Scientist: Our target is a DUF3630 domain-containing protein from Chitinophagaceae, possibly just one domain of it. The site spans several strands, nearby loops and the N-terminal segment.

The target sequence is: MKPFEYSTFTETVISEDGNLQDFYRLANVLSKTRHVHLMSKEDDAIVVEWHYKYRGDALSLQYSVYNGVTLLYNGKDKKNADKIAGRLRNG

The starting nanobody is: EVQLVESGGGQVETGGSLRLSCQASGSTSSIYMMAWFRQRPGKEREFVATIYIGSGRTTYGSSVKGRFTISRDNAKSTVYLQMNSLKPEDTAVYYCYAKSLGSSSWGQGTQVTVSS

A model of the two together, with the target as the first chain:
Amino acid sequence: MKPFEYSTFTETVISEDGNLQDFYRLANVLSKTRHVHLMSKEDDAIVVEWHYKYRGDALSLQYSVYNGVTLLYNGKDKKNADKIAGRLRNG
Amino acid sequence: EVQLVESGGGQVETGGSLRLSCQASGSTSSIYMMAWFRQRPGKEREFVATIYIGSGRTTYGSSVKGRFTISRDNAKSTVYLQMNSLKPEDTAVYYCYAKSLGSSSWGQGTQVTVSS
């Protein structure tokens, strides 16, 4: 049995009330962000996620009706998540 | 690959409590979110609660907010659903869901029956 703690991602709320249209707008902002590269898209019955690389680290934008729009980041420098989140909230 | 095993379902009277468990095994280090859904008789599967494994942030469906609590024990790769003040309309099969980047897994479900 492996503990959860080895797989933790930074989760940053971008828009708690966000809808799918907000998700696509924000996903496009990410796609045009310096050093951010779209890698794949996932759409299942629960979530819509676009998966990116940001300077080699995994970065994803998630939408669900339950959680709104959330940014997921698994790189070592947590300031990178804050920087991207700031751009998404202001941009 | 992730496997999910639910337990803790059963029969309980209106106003009673139950605690469901969902233990994850396999590639559990890749899971970033877990959730509970339920399917009431004749209804589509509906959202109950989510928890983000890293932060512990939770979100609840409106019909259960204030009565149900999702929690996690990261050392045991387990999430729980504490269900209080149960009502007949909470009768359903409860499903555990785990989300990783690029994949997801469902448990087989556990029956909860709330009698009047």
């Amino acid at each position: 049995m492996k503990p959860f703690e080895y797989s933790t991602f930074t989760e940053t709320v971008i828009s708690e009330d966000g809808n799918l249209q907000d998700f696509y707008r924000l996903a496009n902002v990410l796609s045009k962000t310096r050093h951010v590269h779209l890698m794949s898209k996932e759409d299942d019955a629960i979530v819509v996620e676009w998966h990116y690389k940001y300077r080699g680290d995994a970065l994803s934008l998630q939408y669900s009706v339950y959680n709104g729009v959330t940014l997921l980041y698994n790189g070592k420098d947590k300031k990178n998540a804050d920087k991207i989140a700031g751009r998404l909230r202001n941009g | 690959e992730v496997q999910l095993v639910e337990s803790g379902g059963g029969q309980v009277e209106t106003g009673g409590s139950l605690r469901l468990s969902c233990q994850a095994s396999g590639s559990t280090s890749s899971i970033y979110m877990m959730a509970w859904f339920r399917q009431r008789p004749g209804k589509e599967r509906e959202f109950v609660a989510t928890i983000y494994i890293g932060s512990g942030r939770t979100t609840y469906g409106s019909s259960v907010k204030g009565r149900f609590t999702i929690s996690r024990d990261n050392a045991k790769s387990t999430v729980y659903l504490q269900m209080n003040s149960l009502k007949p309309e909470d009768t359903a099969v409860y499903y555990c869901y785990a989300k990783s980047l690029g994949s997801s897994s469902w448990g087989q479900g556990t029956q909860v029956t709330v009698s009047s």

Numbering is sequential along each chain, not by an antibody scheme. What are the comparisons based on?

Colleague: Structures and binding effects alike are computed, not measured. Each design mutates the reference, meaning the best nanobody so far, and is compared with it.

Scientist: Binder Tyr32 in CDR1 rests against target Phe9 and Leu72 and hydrogen-bonds to Glu49 and Gln62. Binder Tyr97 in CDR3 hydrogen-bonds to target Asp44 and touches Ile46. Does Y32K/Y97E hurt binding?

Colleague: Yes, predicted binding suffers greatly. No reliable pose emerges, so the new contacts are unknown. Losing both rings and placing an acid near target Asp44 could each contribute.

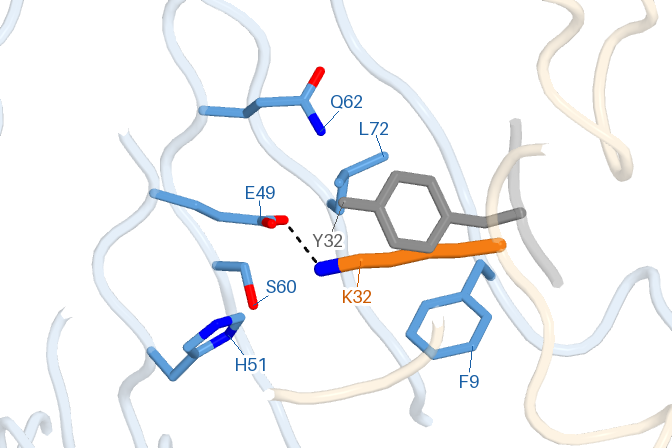
Y32K is shown near target Phe9, Glu49, Gln62 and Leu72, with the old side chain gray, the new one orange and target residues blue. Here and below, any dashes link polar atoms that lie close in one sampled model; the text goes by what most predictions agree on, which may be fewer bonds.

Scientist: Binder Ile31 grazes target Phe4 and Ser7, while binder Ile53 in CDR2 packs against that same phenylalanine. True or false: I31V/I53M would favor binding.

Colleague: True, by prediction, and this becomes the reference. Val31 and Met53 both meet target Phe4. They may fit around its ring better, though neither mutation is isolated.

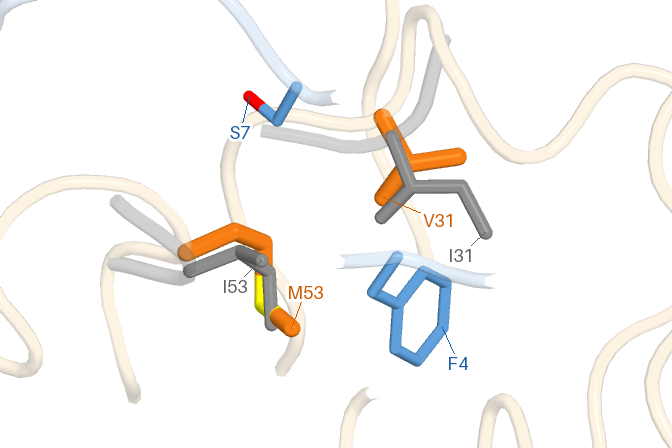
I31V/I53M is shown with target Phe4 and Ser7.

Scientist: Binder Thr59 in CDR2 hydrogen-bonds to target Asn67, as binder Tyr97 does to target Asp44. Would dropping T59I/Y97F mean missing a better binder?

Colleague: No, drop it; predicted binding declines. Ile59 touches target Asn67 and Phe97 keeps target Ile46, but both hydrogen bonds vanish, along with others elsewhere. Packing probably cannot compensate those polar partners.

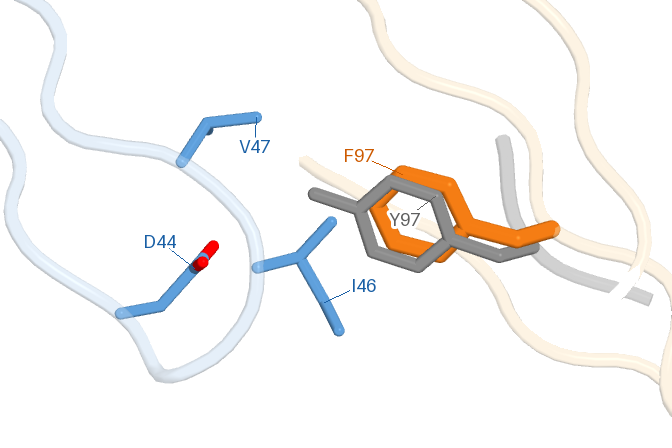
Y97F is shown with target Asp44, Ile46 and Val47.

Scientist: Binder Tyr32 contacts target Phe9, Glu49 and Leu72, and binder Thr59 bonds to target Asn67. Would you expect Y32W/T59D to destabilise the complex?

Colleague: Yes, it is predicted to be far less stable. Without a dependable pose, I can only suspect tryptophan's bulk or the added charge against an acidic site.

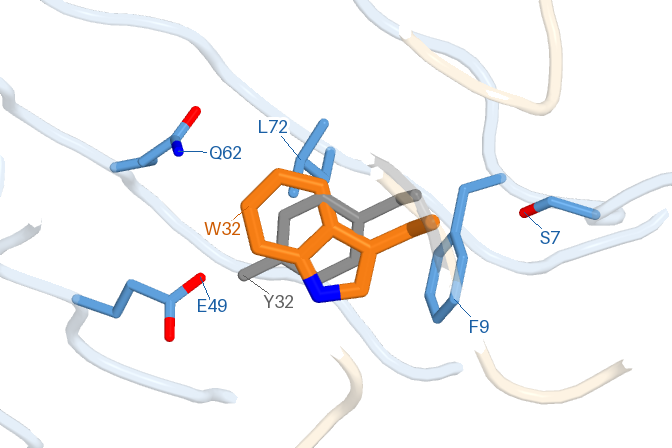
Y32W is shown with target Phe9, Glu49 and Leu72.

Scientist: Starting from those same contacts, does Y32F/T59Y hurt binding?

Colleague: Yes, severely in the prediction, and again the pose is uncertain. The missing hydroxyl at binder position 32 or the larger side chain at 59 could be responsible.

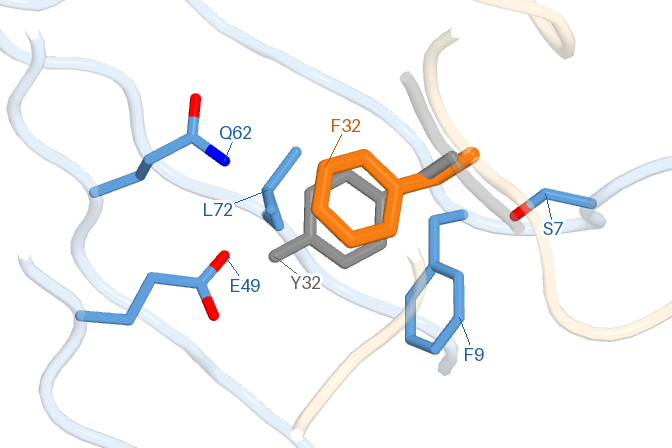
Y32F is shown with target Phe9, Glu49 and Leu72.

Scientist: In CDR2, Tyr52 lies against target Glu11 and hydrogen-bonds to Gln62 and Asn67; binder Gly56 has no lasting contact. True or false: Y52R/G56Y would favor binding.

Colleague: False; predicted binding is about the same, so the reference stays. Arg52 keeps both hydrogen bonds and forms a salt bridge with target Glu11, while binder Tyr56 finds no steady partner. Binder Ser55 loses its side-chain bond to that glutamate, perhaps offsetting the gain.

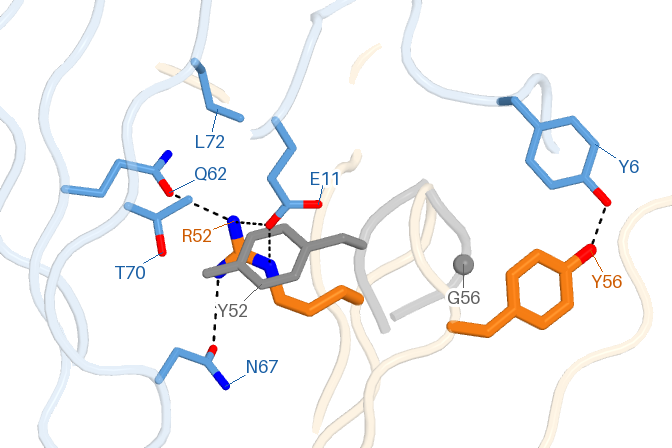
Y52R/G56Y is shown with target Glu11, Gln62 and Asn67.

Scientist: T28V/Y52F changes that tyrosine again, plus binder Thr28, which touches target Phe4 and hydrogen-bonds to the Lys2 backbone. Would dropping it mean missing a better binder?

Colleague: No, it is expected to bind about the same. Val28 lies against target Lys2 and Phe4, and binder Phe52 against target Glu11 and Asn67. Retained packing and new contacts elsewhere may cover the lost hydrogen bonds.

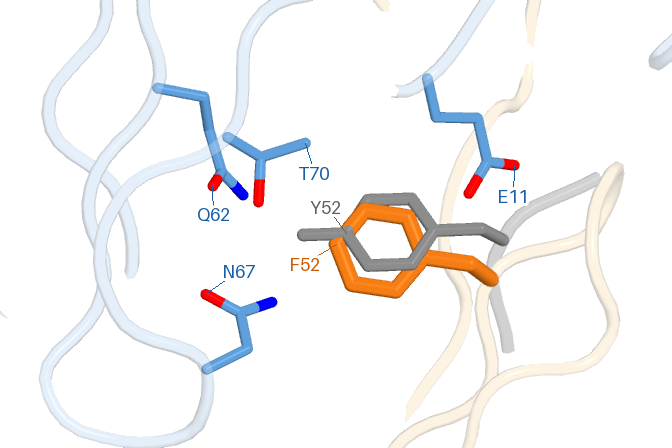
Y52F is shown with target Glu11, Gln62 and Asn67.

Scientist: Binder Gly26 has no regular partner, while Tyr32 offers its hydroxyl to target Glu49. Would you expect G26A/Y32F to destabilise the complex?

Colleague: No, modelled stability stays about the same. Ala26 skims target Lys2 and Phe4, and binder Phe32 packs against target Phe9, Glu49 and Leu72. The ring seems sufficient here, making T59Y the likelier culprit in Y32F/T59Y.

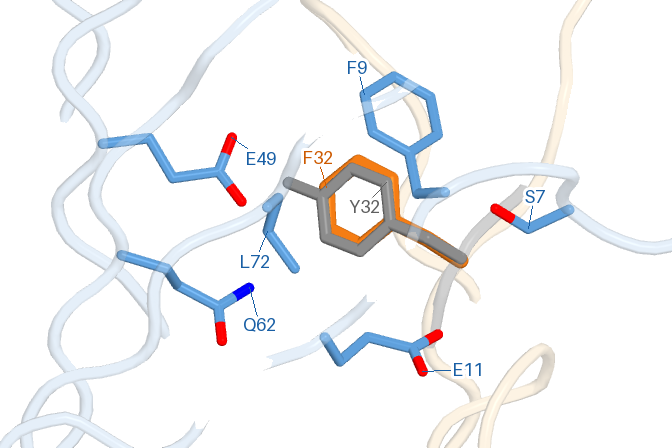
Y32F is shown with target Phe9, Glu11, Glu49 and Leu72.

Scientist: In CDR1, Met33 only brushes target Val47, Gln62 and Asn67, and binder Met34 contacts target Phe4. Does M33Y/M34V hurt binding?

Colleague: No, it is predicted to help, and becomes the reference. Tyr33 packs against target Val47 and hydrogen-bonds to Asn67, while binder Val34 has no consistent contact. Tyrosine may suit this partly greasy, partly polar patch, but either mutation could supply the gain.

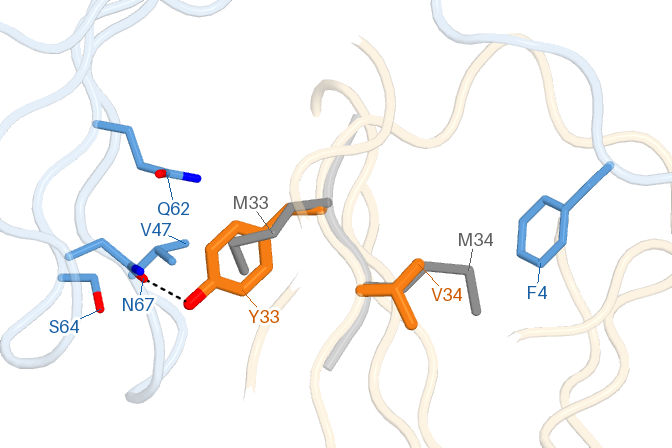
M33Y/M34V is shown with target Phe4, Val47 and Asn67.

Scientist: Binder Ser30 grazes target Thr8 and Phe9, and binder Tyr32 sits against target Phe9, Glu49 and Leu72. True or false: S30T/Y32D would favor binding.

Colleague: False; it strongly disfavors predicted binding. Thr30 makes only glancing contacts, and Asp32 brings a negative charge close to target Glu49. Repulsion and lost aromatic packing are the likely costs.

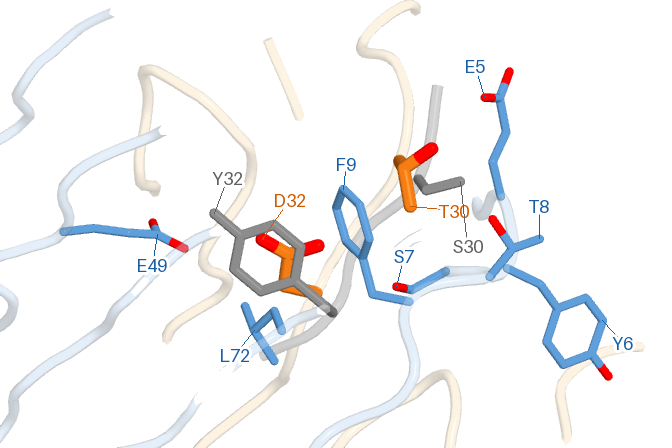
S30T/Y32D is shown with target Ser7, Phe9, Glu49 and Leu72.

Scientist: Binder Met53 now just brushes target Ser7 and Glu11, and binder Ser103 in CDR3 bonds through its backbone to target Glu42. Would dropping M53I/S103I mean missing a better binder?

Colleague: Yes, keep it as the reference; it is predicted to bind better. Ile53 regains target Phe4, while binder Ile103 hardly reaches target Glu42. Binder Thr28 and Ser29 gain hydrogen bonds to the target's Lys2 backbone. A firmer hold on the N-terminal segment may explain the pair's benefit.

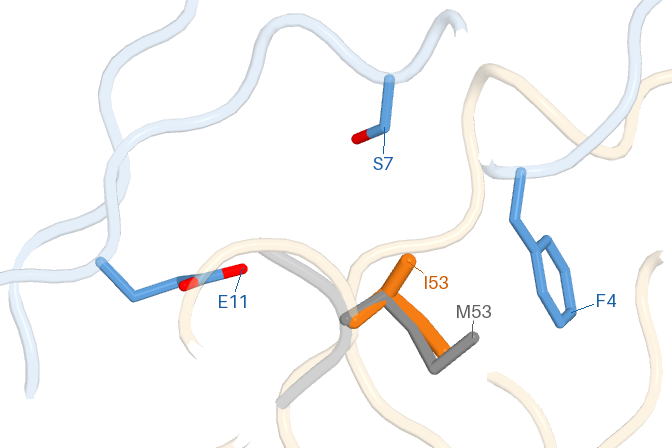
M53I is shown with target Phe4, Ser7 and Glu11.

Scientist: Binder Thr28 holds target Lys2 and Phe4. Binder Lys99 in CDR3 forms salt bridges with target Glu42 and Glu49 and touches Val47. Would you expect T28Y/K99H to destabilise the complex?

Colleague: Yes, a large loss of stability is predicted, with no trustworthy pose. Histidine, shorter and mostly neutral, probably cannot bridge both acids, though the bulkier Tyr28 may also matter.

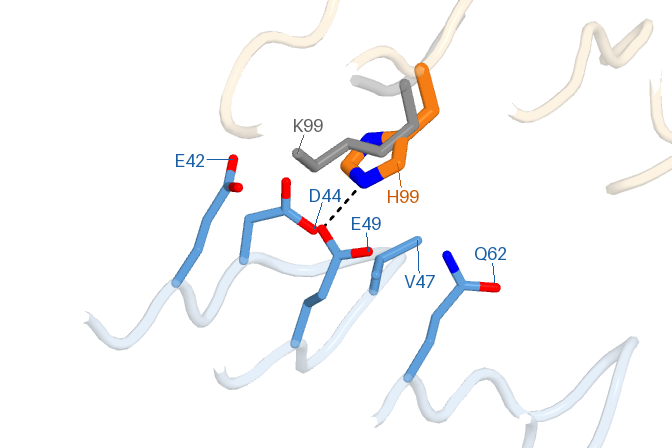
K99H is shown with target Glu42, Val47 and Glu49.

Scientist: Binder Tyr33 contacts target Val47 and Asn67, and binder Tyr52 now hydrogen-bonds to target Gln62 and Thr70. Does Y33M/Y52F hurt binding?

Colleague: Yes, computed binding weakens. Met33 makes only faint contacts, and Phe52 packs against target Glu11, Asn67 and Thr70 without hydrogen bonds. Since Y52F is tolerated in an earlier design, removing polar contacts at both positions may be the problem.

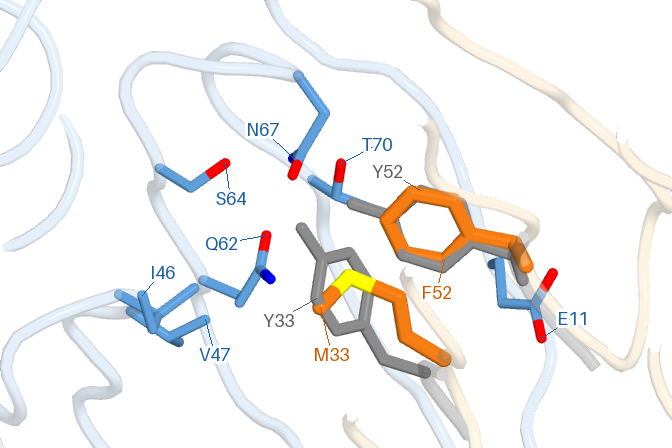
Y33M/Y52F is shown with target Val47, Gln62, Asn67 and Thr70.

Scientist: Binder Tyr97 engages target Asp44 and Ile46, while binder Ile103 skims target Glu42. True or false: Y97F/I103S would favor binding.

Colleague: False; predicted binding is far worse. Phe97 keeps target Ile46 but cannot hydrogen-bond to Asp44, and binder Ser103 only grazes target Glu42. Both designs containing Y97F decline, suggesting that hydroxyl matters, although neither isolates it.

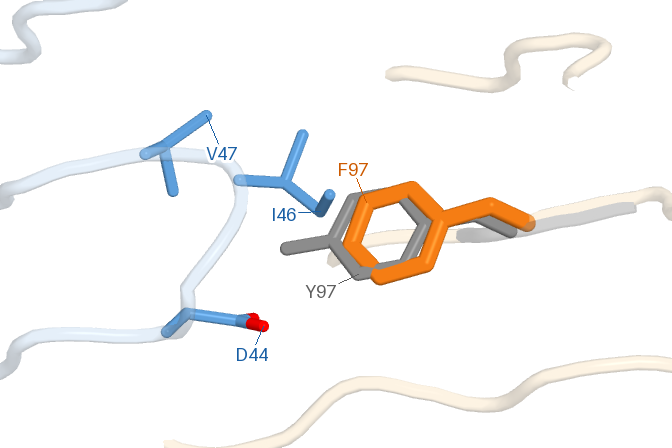
Y97F is shown with target Asp44, Ile46 and Val47.

Scientist: Binder Val31 touches target Phe4, and binder Tyr33 meets target Val47 and Asn67. Would dropping V31I/Y33M mean missing a better binder?

Colleague: No, predicted binding is about the same. Ile31 still meets target Phe4, while binder Met33 makes light contacts and no hydrogen bond to target Asn67. Tyr33 thus seems replaceable here, which cautions against crediting it alone for the M33Y/M34V gain.

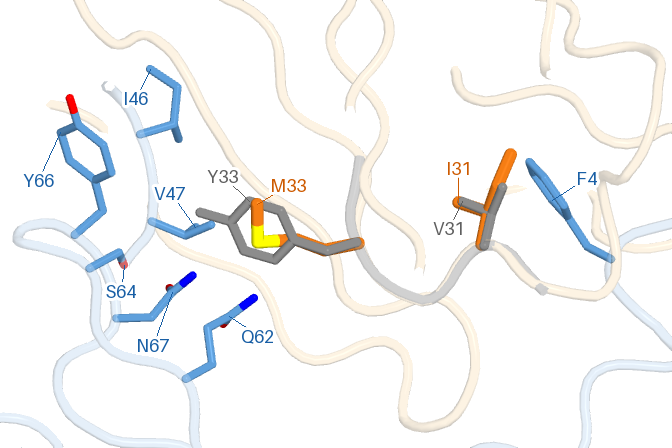
V31I/Y33M is shown with target Phe4, Val47 and Asn67.

Scientist: Binder Ser30 brushes target Phe9, and binder Ser104 in CDR3 hydrogen-bonds to target Asp44. Would you expect S30V/S104N to destabilise the complex?

Colleague: No, modelled stability is essentially unchanged. Asn104 preserves that bond, and Val30 adds packing against target Ser7 and Phe9. Binder Ser29 lets go of target Lys2, possibly cancelling the benefit.

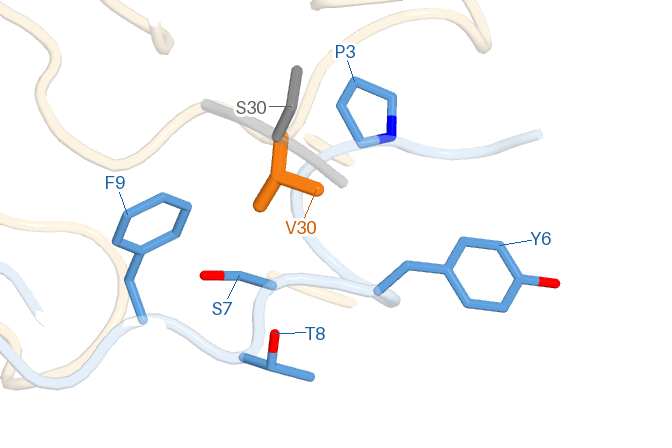
S30V is shown with target Ser7 and Phe9.

Scientist: Binder Thr28 contacts target Lys2 and Phe4, and binder Tyr33 contacts target Val47 and Asn67. Does T28Y/Y33S hurt binding?

Colleague: Yes, predicted binding falls sharply. Tyr28 keeps both partners and adds target Pro3, but binder Ser33 has no lasting contact, and binder Ser29 loses target Lys2 and Tyr6. The new ring may displace CDR1 while the small serine leaves a gap.

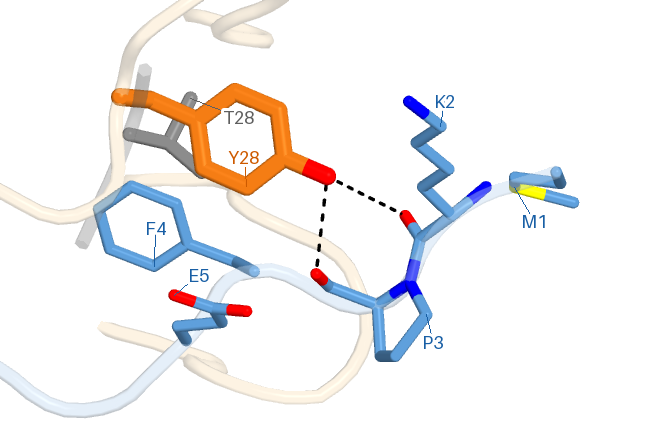
T28Y is shown with target Lys2, Pro3 and Phe4.

Scientist: Y33S/K99S replaces that same tyrosine and the binder lysine bridging target Glu42 and Glu49. True or false: it would favor binding.

Colleague: False; it is predicted to disfavor binding. Both serines hydrogen-bond to target Gln62, and binder Ser99 also to target Glu49. These neutral bonds probably cannot replace the salt bridges and packing.

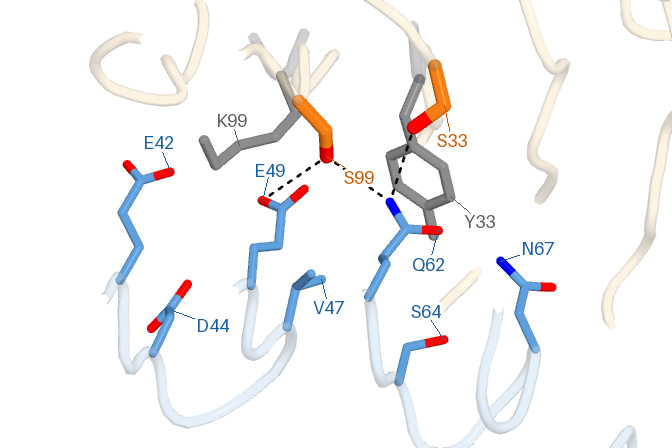
Y33S/K99S is shown with target Glu42, Glu49 and Gln62.

Scientist: Which design is best overall?

Colleague: The reference established by M53I/S103I, which is predicted to bind far better than the start. It carries I31V/M33Y/M34V/S103I, with position 53 back to isoleucine.

Its sequence is: EVQLVESGGGQVETGGSLRLSCQASGSTSSVYYVAWFRQRPGKEREFVATIYIGSGRTTYGSSVKGRFTISRDNAKSTVYLQMNSLKPEDTAVYYCYAKSLGISSWGQGTQVTVSS

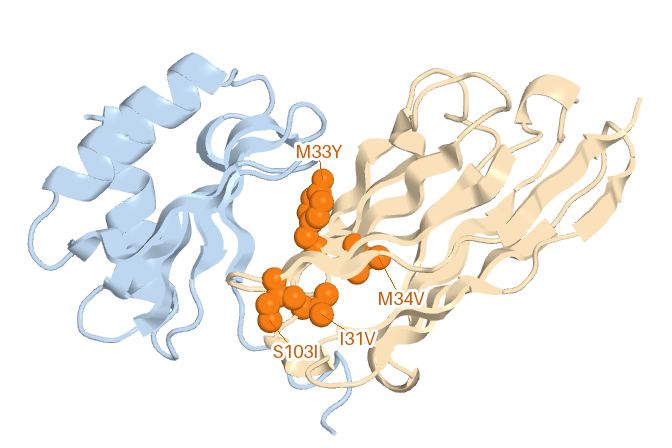
The final complex is shown with the target pale blue, the binder pale orange and side chains differing from the start as orange spheres.

Scientist: So what does this target want from a binder?

Colleague: The predictions favor compact side chains around target Phe4, supplied by binder Thr28, Val31 and Ile53, with hydrogen bonds to the neighbouring target backbone. They favor tyrosine or phenylalanine at binder position 32, against target Phe9 and Leu72.

At the acidic patch, they favor a positive Lys99 between target Glu42 and Glu49, and binder Tyr97 donating to target Asp44. Near target Asn67, they favor a small, polar Thr59 on the binder, with tyrosine or methionine at 33. Binder position 52 accepts tyrosine, arginine or, depending on its surroundings, phenylalanine. Binder Val34 and Ile103 accompany predicted gains, but their contacts do not explain why.

The changes to avoid are a charge or tryptophan at binder position 32, tyrosine at 28, serine at 33, and replacing Thr59, Tyr97 or Lys99. Because the mutations come in pairs, each of these preferences remains an inference.